The target was large ribosomal subunit protein uL29 from Actinomycetota.

Target sequence: MATKVTTTASDLDTASIVERLAEEKDRLFKLRLQNATGTLENTAGLRSARKEIARYETELRAREIEAAEALAQEQEEKA

Starting nanobody (VHH): QVQLQESGGGLVQAGGSLRLSCAGSGRSLGSLVTAWFRQAPGKEREFVSSIRAVSKGTVYRDSVKGRFTIARDNAANAVYLQMNSLKPEDTAVYYCAAVDLDTKRAYWGQGTQVTVSS

Predicted complex (target, then binder):
């Protein structure tokens, strides 16, 4: 029996990635505030939030590159 | 699906300025790669400038760098092309295009004429 791991940004549509990115940035901000005030008991959340943000940003950049390539291809087909 | 409508074209003397607008409807342009192309009579359509979806990173054709600026206004759902120091060789129909990051489908506007007289 295979267990599905639903963690890759590539499985999400762009709108969903943008929403999750905003949520993770808000979470990171709140964790940084807690850390700066000495109220953060477990700092693993900081690393986790930064990693998720990086994953989402990497996927969006890849999609932007693919979109630019698709536009160039469509222009060649119309020539 | 997104509909694009360009505006702001017209006749301007060399050295002048003009601001083109590309209004989007149906979807946010903030989730699309938006670009300006132009086509002069008898010539192939050529890339002018683009702006990325999320990061707002910009790319310019070398011949317009320093003179043209692309920007996006998410609240107005519009992309602008500010054209300064215009030259007669900038004369063309300017087209707005947007590309869906998921499907890679491109959407095109109808174009707006820019004419730069010497």
């Amino acid at each position: 029996m295979a267990t599905k791991v639903t963690t890759t940004a590539s499985d999400l549509d762009t709108a969903s990635i943008v929403e999750r990115l905003a949520e993770e940035k808000d979470r990171l901000f709140k964790l940084r505030l807690q850390n700066a005030t000495g109220t953060l008991e477990n700092t693993a959340g900081l690393r986790s939030a930064r990693k998720e943000i990086a994953r989402y940003e990497t996927e969006l950049r890849a999609r932007e590159i693919e979109a630019a390539e698709a536009l160039a291809q469509e222009q060649e087909e119309k020539a | 699906q997104v509909q694009l409508q360009e505006s702001g074209g017209g006749l301007v003397q060399a050295g002048g300025s003009l601001r083109l607008s590309c209004a989007g409807s149906g979807r946010s342009l903030g989730s699309l790669v938006t670009a300006w192309f132009r086509q002069a009579p008898g010539k192939e359509r050529e890339f002018v400038s683009s702006i990325r979806a999320v990061s707002k990173g910009t790319v310019y054709r070398d011949s317009v760098k320093g003179r043209f600026t692309i920007a996006r206004d998410n609240a107005a759902n519009a992309v602008y092309l500010q054209m300064n120091s215009l030259k007669p060789e900038d004369t063309a129909v300017y087209y707005c295009a947007a590309v869906d990051l998921d499907t890679k489908r491109a959407y095109w506007g109808q174009g707006t004429q820019v004419t730069v007289s010497s």

All structures and effects on binding here were computed rather than measured, and they may be mistaken.

The first variant was V54I, in the binder's CDR2 (numbering runs sequentially along each chain, with no antibody scheme). The starting design could not be placed reliably on the target, so V54 had no known partners. By the score, the variant was about level with the start. Adding one carbon to this branched side chain left the placement just as uncertain, and the start remained the baseline.

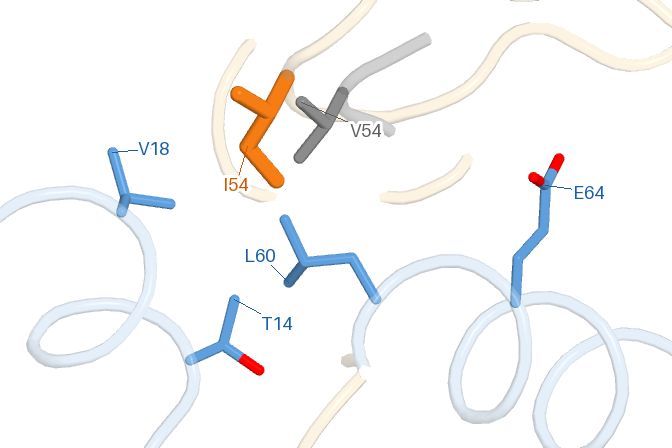
V54I, with the old side chain in gray, the new one in orange, and target T14, V18, L60 and E64 in blue. The close-ups each come from a single predicted structure, whose polar contacts are dashed; the text follows the consensus of the predictions, so the two can differ.

L101Q+K104H made a CDR3 leucine polar and replaced a nearby lysine with a mostly neutral ring. Neither original residue had assignable contacts. The pair was inferior by the score and was dropped. With no dependable complex, there was no telling which change mattered.

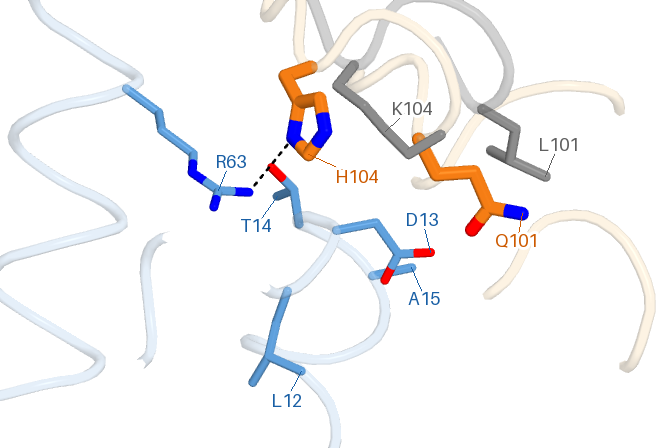
L101Q+K104H near target L12, D13, T14, A15 and R63, with the old binder laid onto the new pose.

L101M exchanged the same leucine, its partners still unknown, for a more flexible hydrophobic residue of similar size. The score was essentially unchanged, and so the baseline stayed. No clear binding mode emerged.

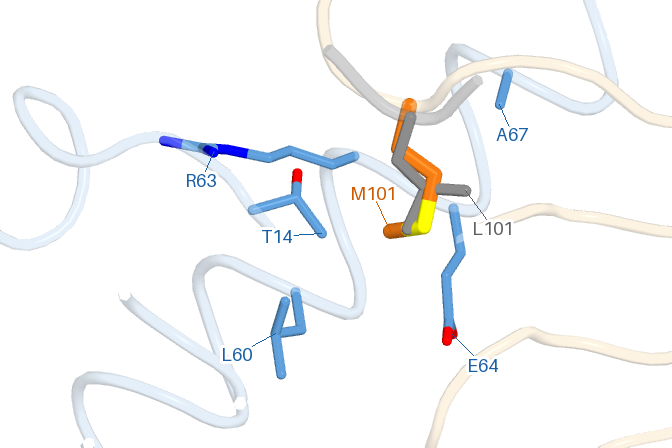
L101M with target T14, L60, R63, E64 and A67.

D102G removed an acidic CDR3 side chain whose contacts were also undefined. This variant scored as inferior to the baseline. Its placement remained unresolved, so I could only guess that the carboxylate was useful or that glycine made the loop too flexible.

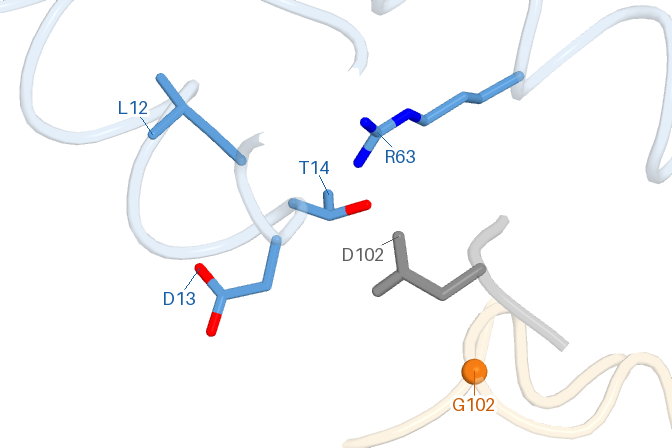
D102G with target L12, D13, T14 and R63.

Back in CDR2, V54R put a long, positively charged side chain in place of the valine, which had no established partner. It scored on a par with the baseline and was not kept. Like isoleucine before it, arginine did not settle where the nanobody sat.

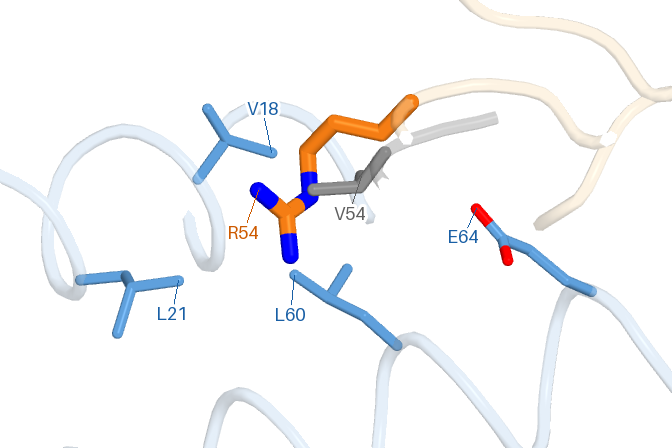
V54R with target V18, L21, L60 and E64.

V33I+L101R slightly enlarged a CDR1 residue and brought a positive charge into CDR3, again at positions with no trustworthy contacts. The result was inferior by the score. Losing a hydrophobic residue at 101 may have contributed, but the model was too uncertain to show it, and V33I was never tested alone.

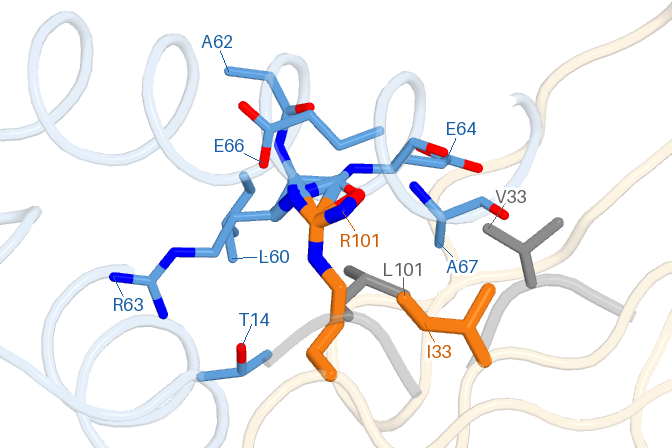
V33I+L101R with target T14, L60, R63, E64, E66 and A67.

R52V+L101R in effect moved an arginine from CDR2 to CDR3. What the original residues touched was unknown. The score put this variant, too, as inferior to the baseline. It gave no reliable interface to explain why, although it shared L101R with the previous pair.

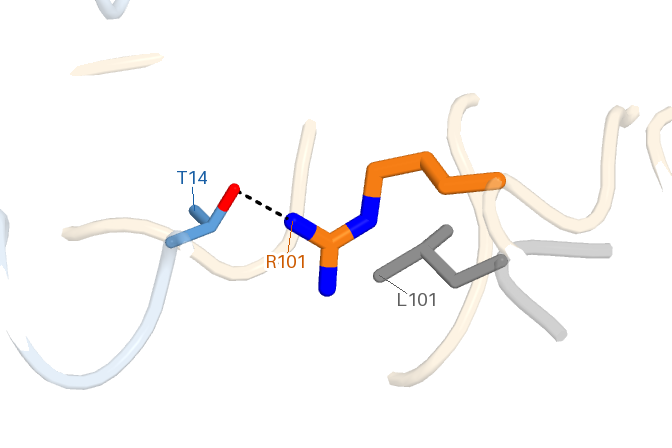
The L101R change near target T14, with the old binder laid onto the new pose.

S55K+L101M combined the methionine with a lysine in CDR2, replacing a serine that had no defined role. The score hardly moved, and neither change was carried forward. The nanobody still lacked a convincing position on the target.

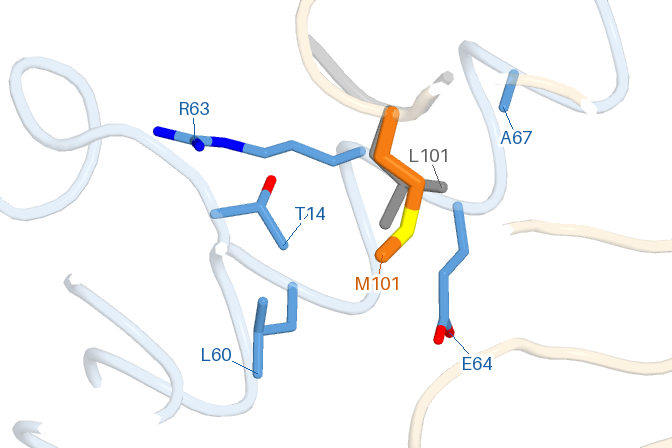
The L101M change with target T14, L60, R63, E64 and A67.

L101I+D102R altered two CDR3 neighbors of undetermined contacts, shifting the branch point of one and reversing the charge of the other. It was inferior by the score. The complex stayed ambiguous, though the result agreed with D102G in suggesting that the aspartate was worth having.

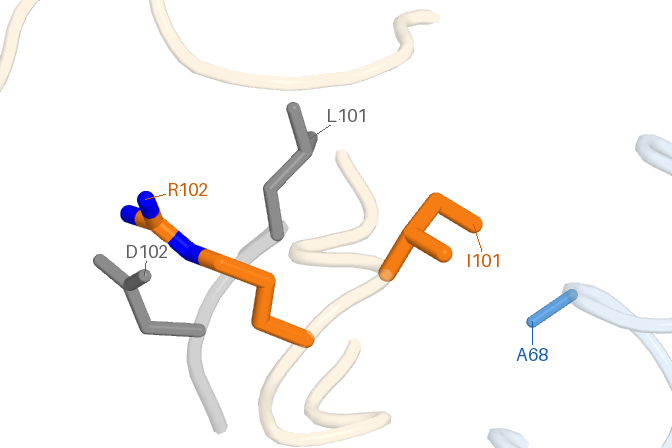
L101I+D102R near target A68, with the old binder laid onto the new pose.

V99A trimmed two methyl groups from a residue early in CDR3, where the valine had no identifiable partners. This variant was superior by the score and became the baseline. The nanobody now took up a well-defined position, with its A99 resting against A67 and L71 on a target helix. A small side chain probably let the loop sit closer to this nonpolar patch, although a change in the loop's preferred shape could also have contributed.

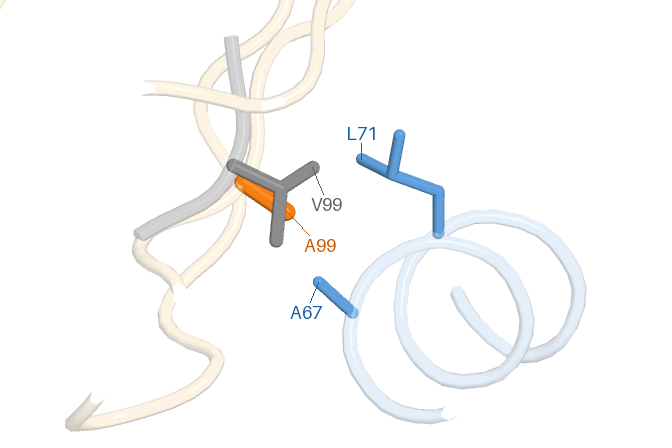
V99A with target A67 and L71.

On that background came R52Y+A97G. In CDR2, R52 had lain against target E64 and formed a salt bridge with it, but it also sat near the like charge of target R61. At the base of CDR3, A97 had contacted target L71. The pair proved superior by the score, and both changes were kept.

Y52 still leaned on E64, while G97 only grazed L71. Elsewhere, binder V33 gained contact with target A68, binder S55 made a backbone hydrogen bond to E64, and binder V54 lost target V18. Relief of the repulsion from R61 may have outweighed the lost salt bridge, but the two changes were not separated, so neither could take the credit.

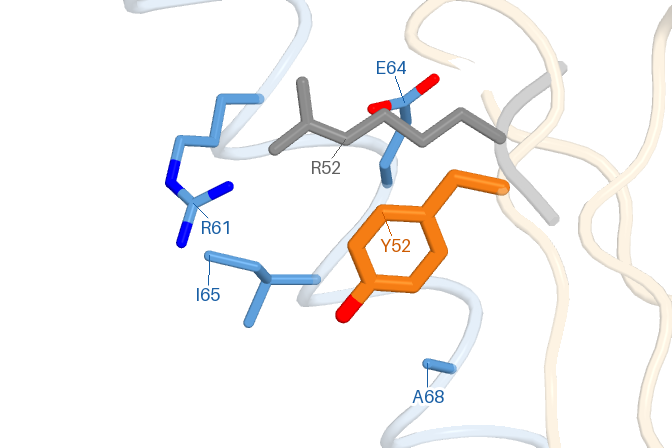
The R52Y change with target R61, E64, I65 and A68.

A99V+A106K restored the valine and added a lysine later in CDR3. A99 had been seated against target A67 and L71, whereas A106 had only brushed target L71 and E74. By the score, the variant was far inferior.

V99 reached the same two residues as the alanine, and K106 lay along target A70, L71 and E74, forming a salt bridge with E74. Binder V54 regained target V18, but binder W108 lost its hydrogen bond to E74 and binder K104 lost contact with A67. The extra bulk may have displaced useful neighbors. That fit the earlier preference for alanine at 99, though the lysine's share was unknown. A new salt bridge was evidently no guarantee of a better design.

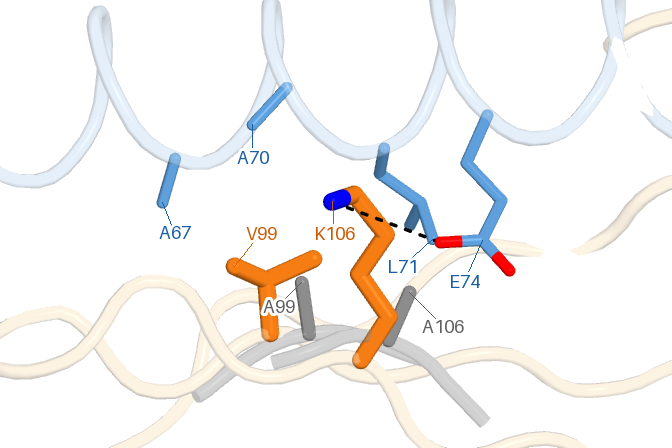
A99V+A106K with target A67, A70, L71 and E74.

L101M was then tried on the current baseline, where the leucine nestled among target T14, R63 and E64. The two designs were roughly tied by the score, and leucine stayed. Methionine touched the same three residues, while binder V54 picked up target V18 and framework R45 lost a backbone hydrogen bond to target Q75. Either side chain could presumably cover the threonine's methyl group and the aliphatic stems of the two charged residues.

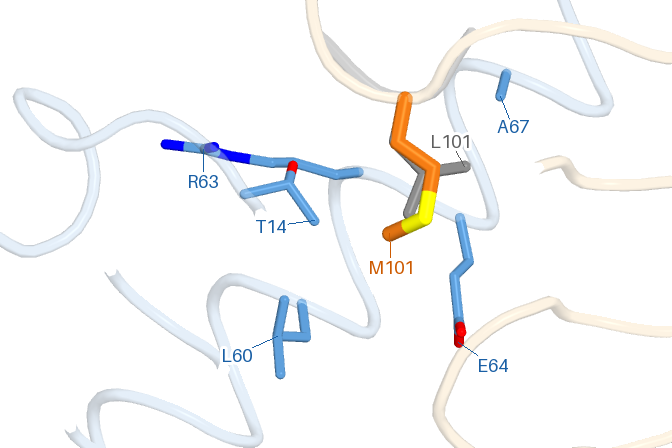
L101M with target T14, L60, R63, E64 and A67.

Y52I+L101A shrank two interface residues together: the tyrosine that met target E64, and the leucine that met T14, R63 and E64. This was greatly inferior by the score. The nanobody could no longer be placed with confidence, perhaps because both CDR2 and CDR3 had given up surface around E64.

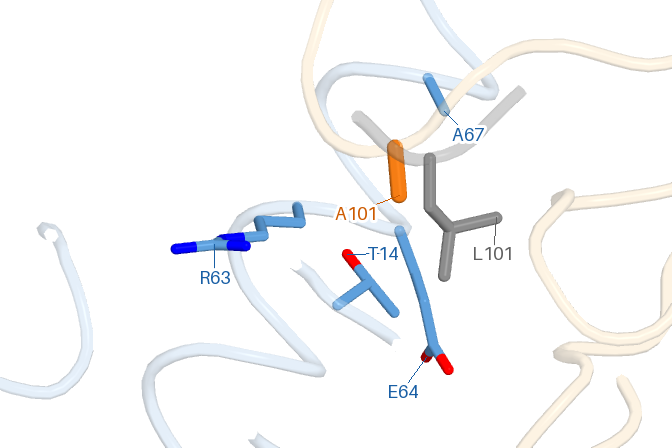
The L101A change from Y52I+L101A, with target T14, R63, E64 and A67.

L101A alone left Y52 intact and shortened only the leucine spanning target T14, R63 and E64. It also scored as far inferior to the baseline. A defined complex survived, but the alanine reached only R63. Binder V54 gained target V18, and binder R45 traded its backbone hydrogen bond to target Q75 for another hydrogen bond to that residue. This isolated a large cost at position 101, most likely from leaving the space against T14 and E64 unfilled.

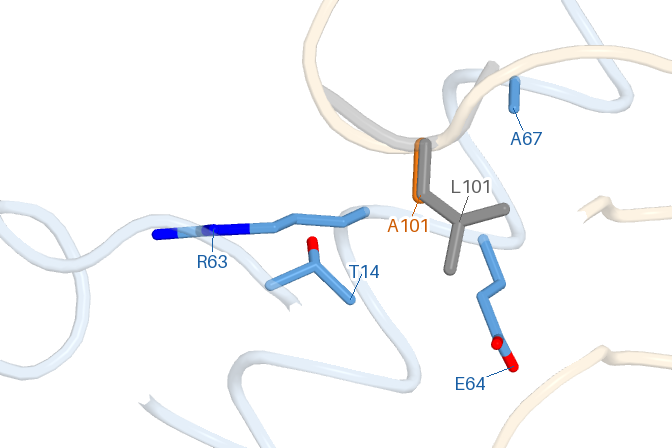
L101A with target T14, R63, E64 and A67.

G97H+D102Y introduced two rings into CDR3. G97 had made only glancing contact with target L71. D102 had sat against target D13 and T14, hydrogen bonded to both the backbone and side chain of T14, and formed a salt bridge with target R63. The variant was inferior by a wide margin on the score, and its position on the target became uncertain. Tyrosine was unlikely to reproduce that compact, charged network, and histidine may have crowded L71. Either could have accounted for the loss.

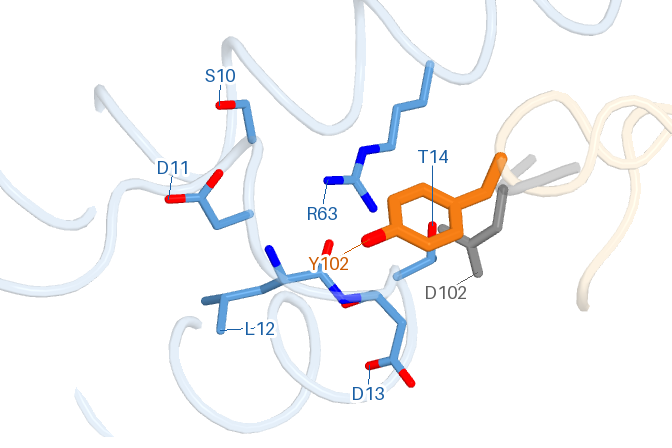
The D102Y change near target S10, D11, L12, D13, T14 and R63, with the variant laid onto the earlier design's pose.

L101F put an aromatic ring where leucine had contacted target T14, R63 and E64. The score marked it as far inferior, and no reliable binding mode remained. Hydrophobicity alone was apparently not enough. With methionine tolerated and alanine strongly disfavored, the site seemed to need a medium-sized chain that could adapt to it, which a broad, rigid ring probably could not.

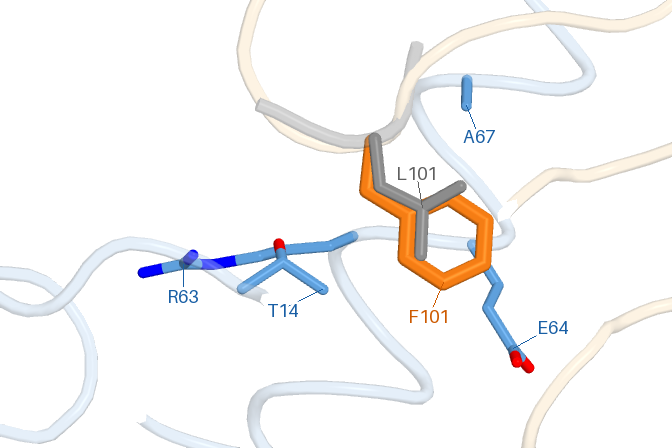
L101F with target T14, R63, E64 and A67.

S31F+V33H enlarged two CDR1 residues. S31 had made no consistent contact, while V33 had touched target E64, A67 and A68. This variant was far superior by the score and replaced the baseline.

F31 lay against target T14 and A15, and H33 against A67 and A68. The rest of the interface adjusted: binder Y52 gained A68, binder A106 gained target E74, and binder L101 exchanged T14 for A67. Framework F37 lost target A72, and binder A53 lost a backbone hydrogen bond to E64. Small target side chains leave room for a ring to lie close to a helix, so recruiting an idle position to cover T14 and A15 was a plausible reason for the gain. H33 or the accompanying shifts could have mattered as much, since neither change was tried alone.

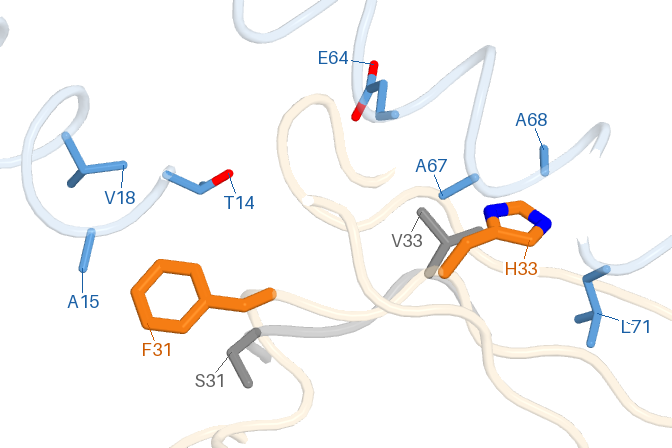
S31F+V33H with target T14, A15, V18, E64, A67, A68 and L71.

D100Q+D102H removed two negative charges from CDR3. D100 had only skimmed target A67, whereas D102 still held its contacts with target D13 and T14, its hydrogen bonds to T14 and its salt bridge with R63. The variant came out far inferior by the score and was discarded.

Q100 remained marginal, and H102 merely rested against R63, with the polar network gone. Binder K104 gained target A70 but lost A67 and its salt bridge with target E66, and binder A106 lost E74. The contacts pointed to D102 as the likelier cause, in line with every other variant that replaced it, although D100 might have helped shape the loop.

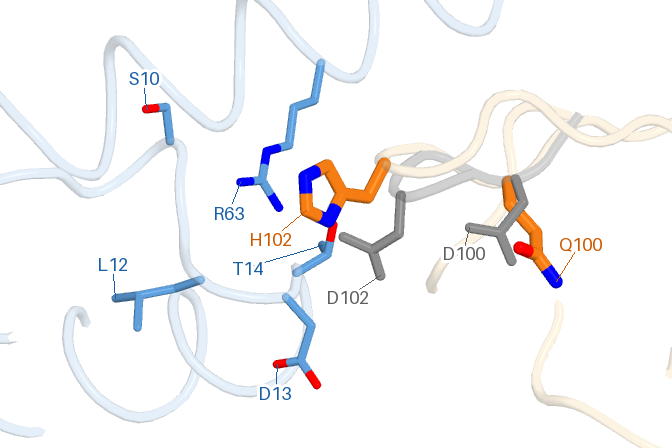
D100Q+D102H with target S10, L12, D13, T14 and R63.

The best design overall carried S31F+V33H+R52Y+A97G+V99A. It was far superior to the start by the score and had a confidently predicted interface.

Final sequence: QVQLQESGGGLVQAGGSLRLSCAGSGRSLGFLHTAWFRQAPGKEREFVSSIYAVSKGTVYRDSVKGRFTIARDNAANAVYLQMNSLKPEDTAVYYCGAADLDTKRAYWGQGTQVTVSS

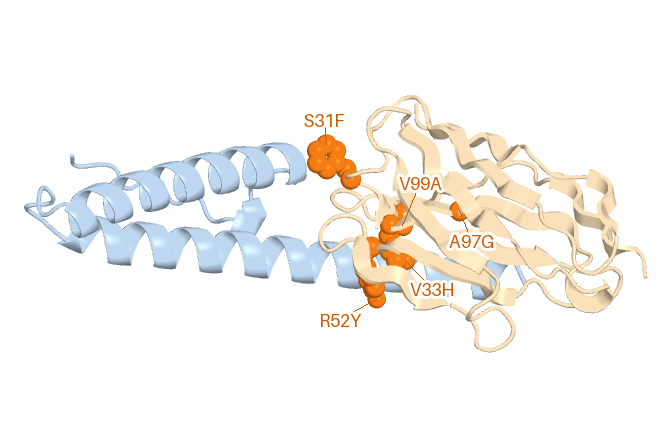
The whole final complex, with the target in pale blue, the binder in pale orange and the side chains that differ from the start as orange spheres.

For this target, the predictions favored a binder that followed the helical face from L60 to K78 while also reaching D13, T14 and A15. The clearest preferences were in the binder's CDR3: a small alanine at 99 against target A67 and L71, a medium-sized nonpolar residue at 101 against target R63 and E64, and aspartate at 102 to link target T14 and R63. Leucine and methionine both served at 101. The predictions also favored rings at binder positions 31 and 33 over the target's small helical side chains, and a neutral tyrosine at 52 together with glycine at 97, though those preferences came from paired changes.

Around that core, binder V54 and S55 hydrogen bonded to target E64, and binder K104 paired with target E66. Framework F37, R45 and W108 covered the target from L71 to K78, but were never varied. The changes to avoid, on these predictions, were replacing D102, putting alanine or phenylalanine at 101, and adding bulk at 99. Glutamine or arginine at 101, and larger residues at 97 or 106, also deserved caution, although they appeared only within inferior pairs.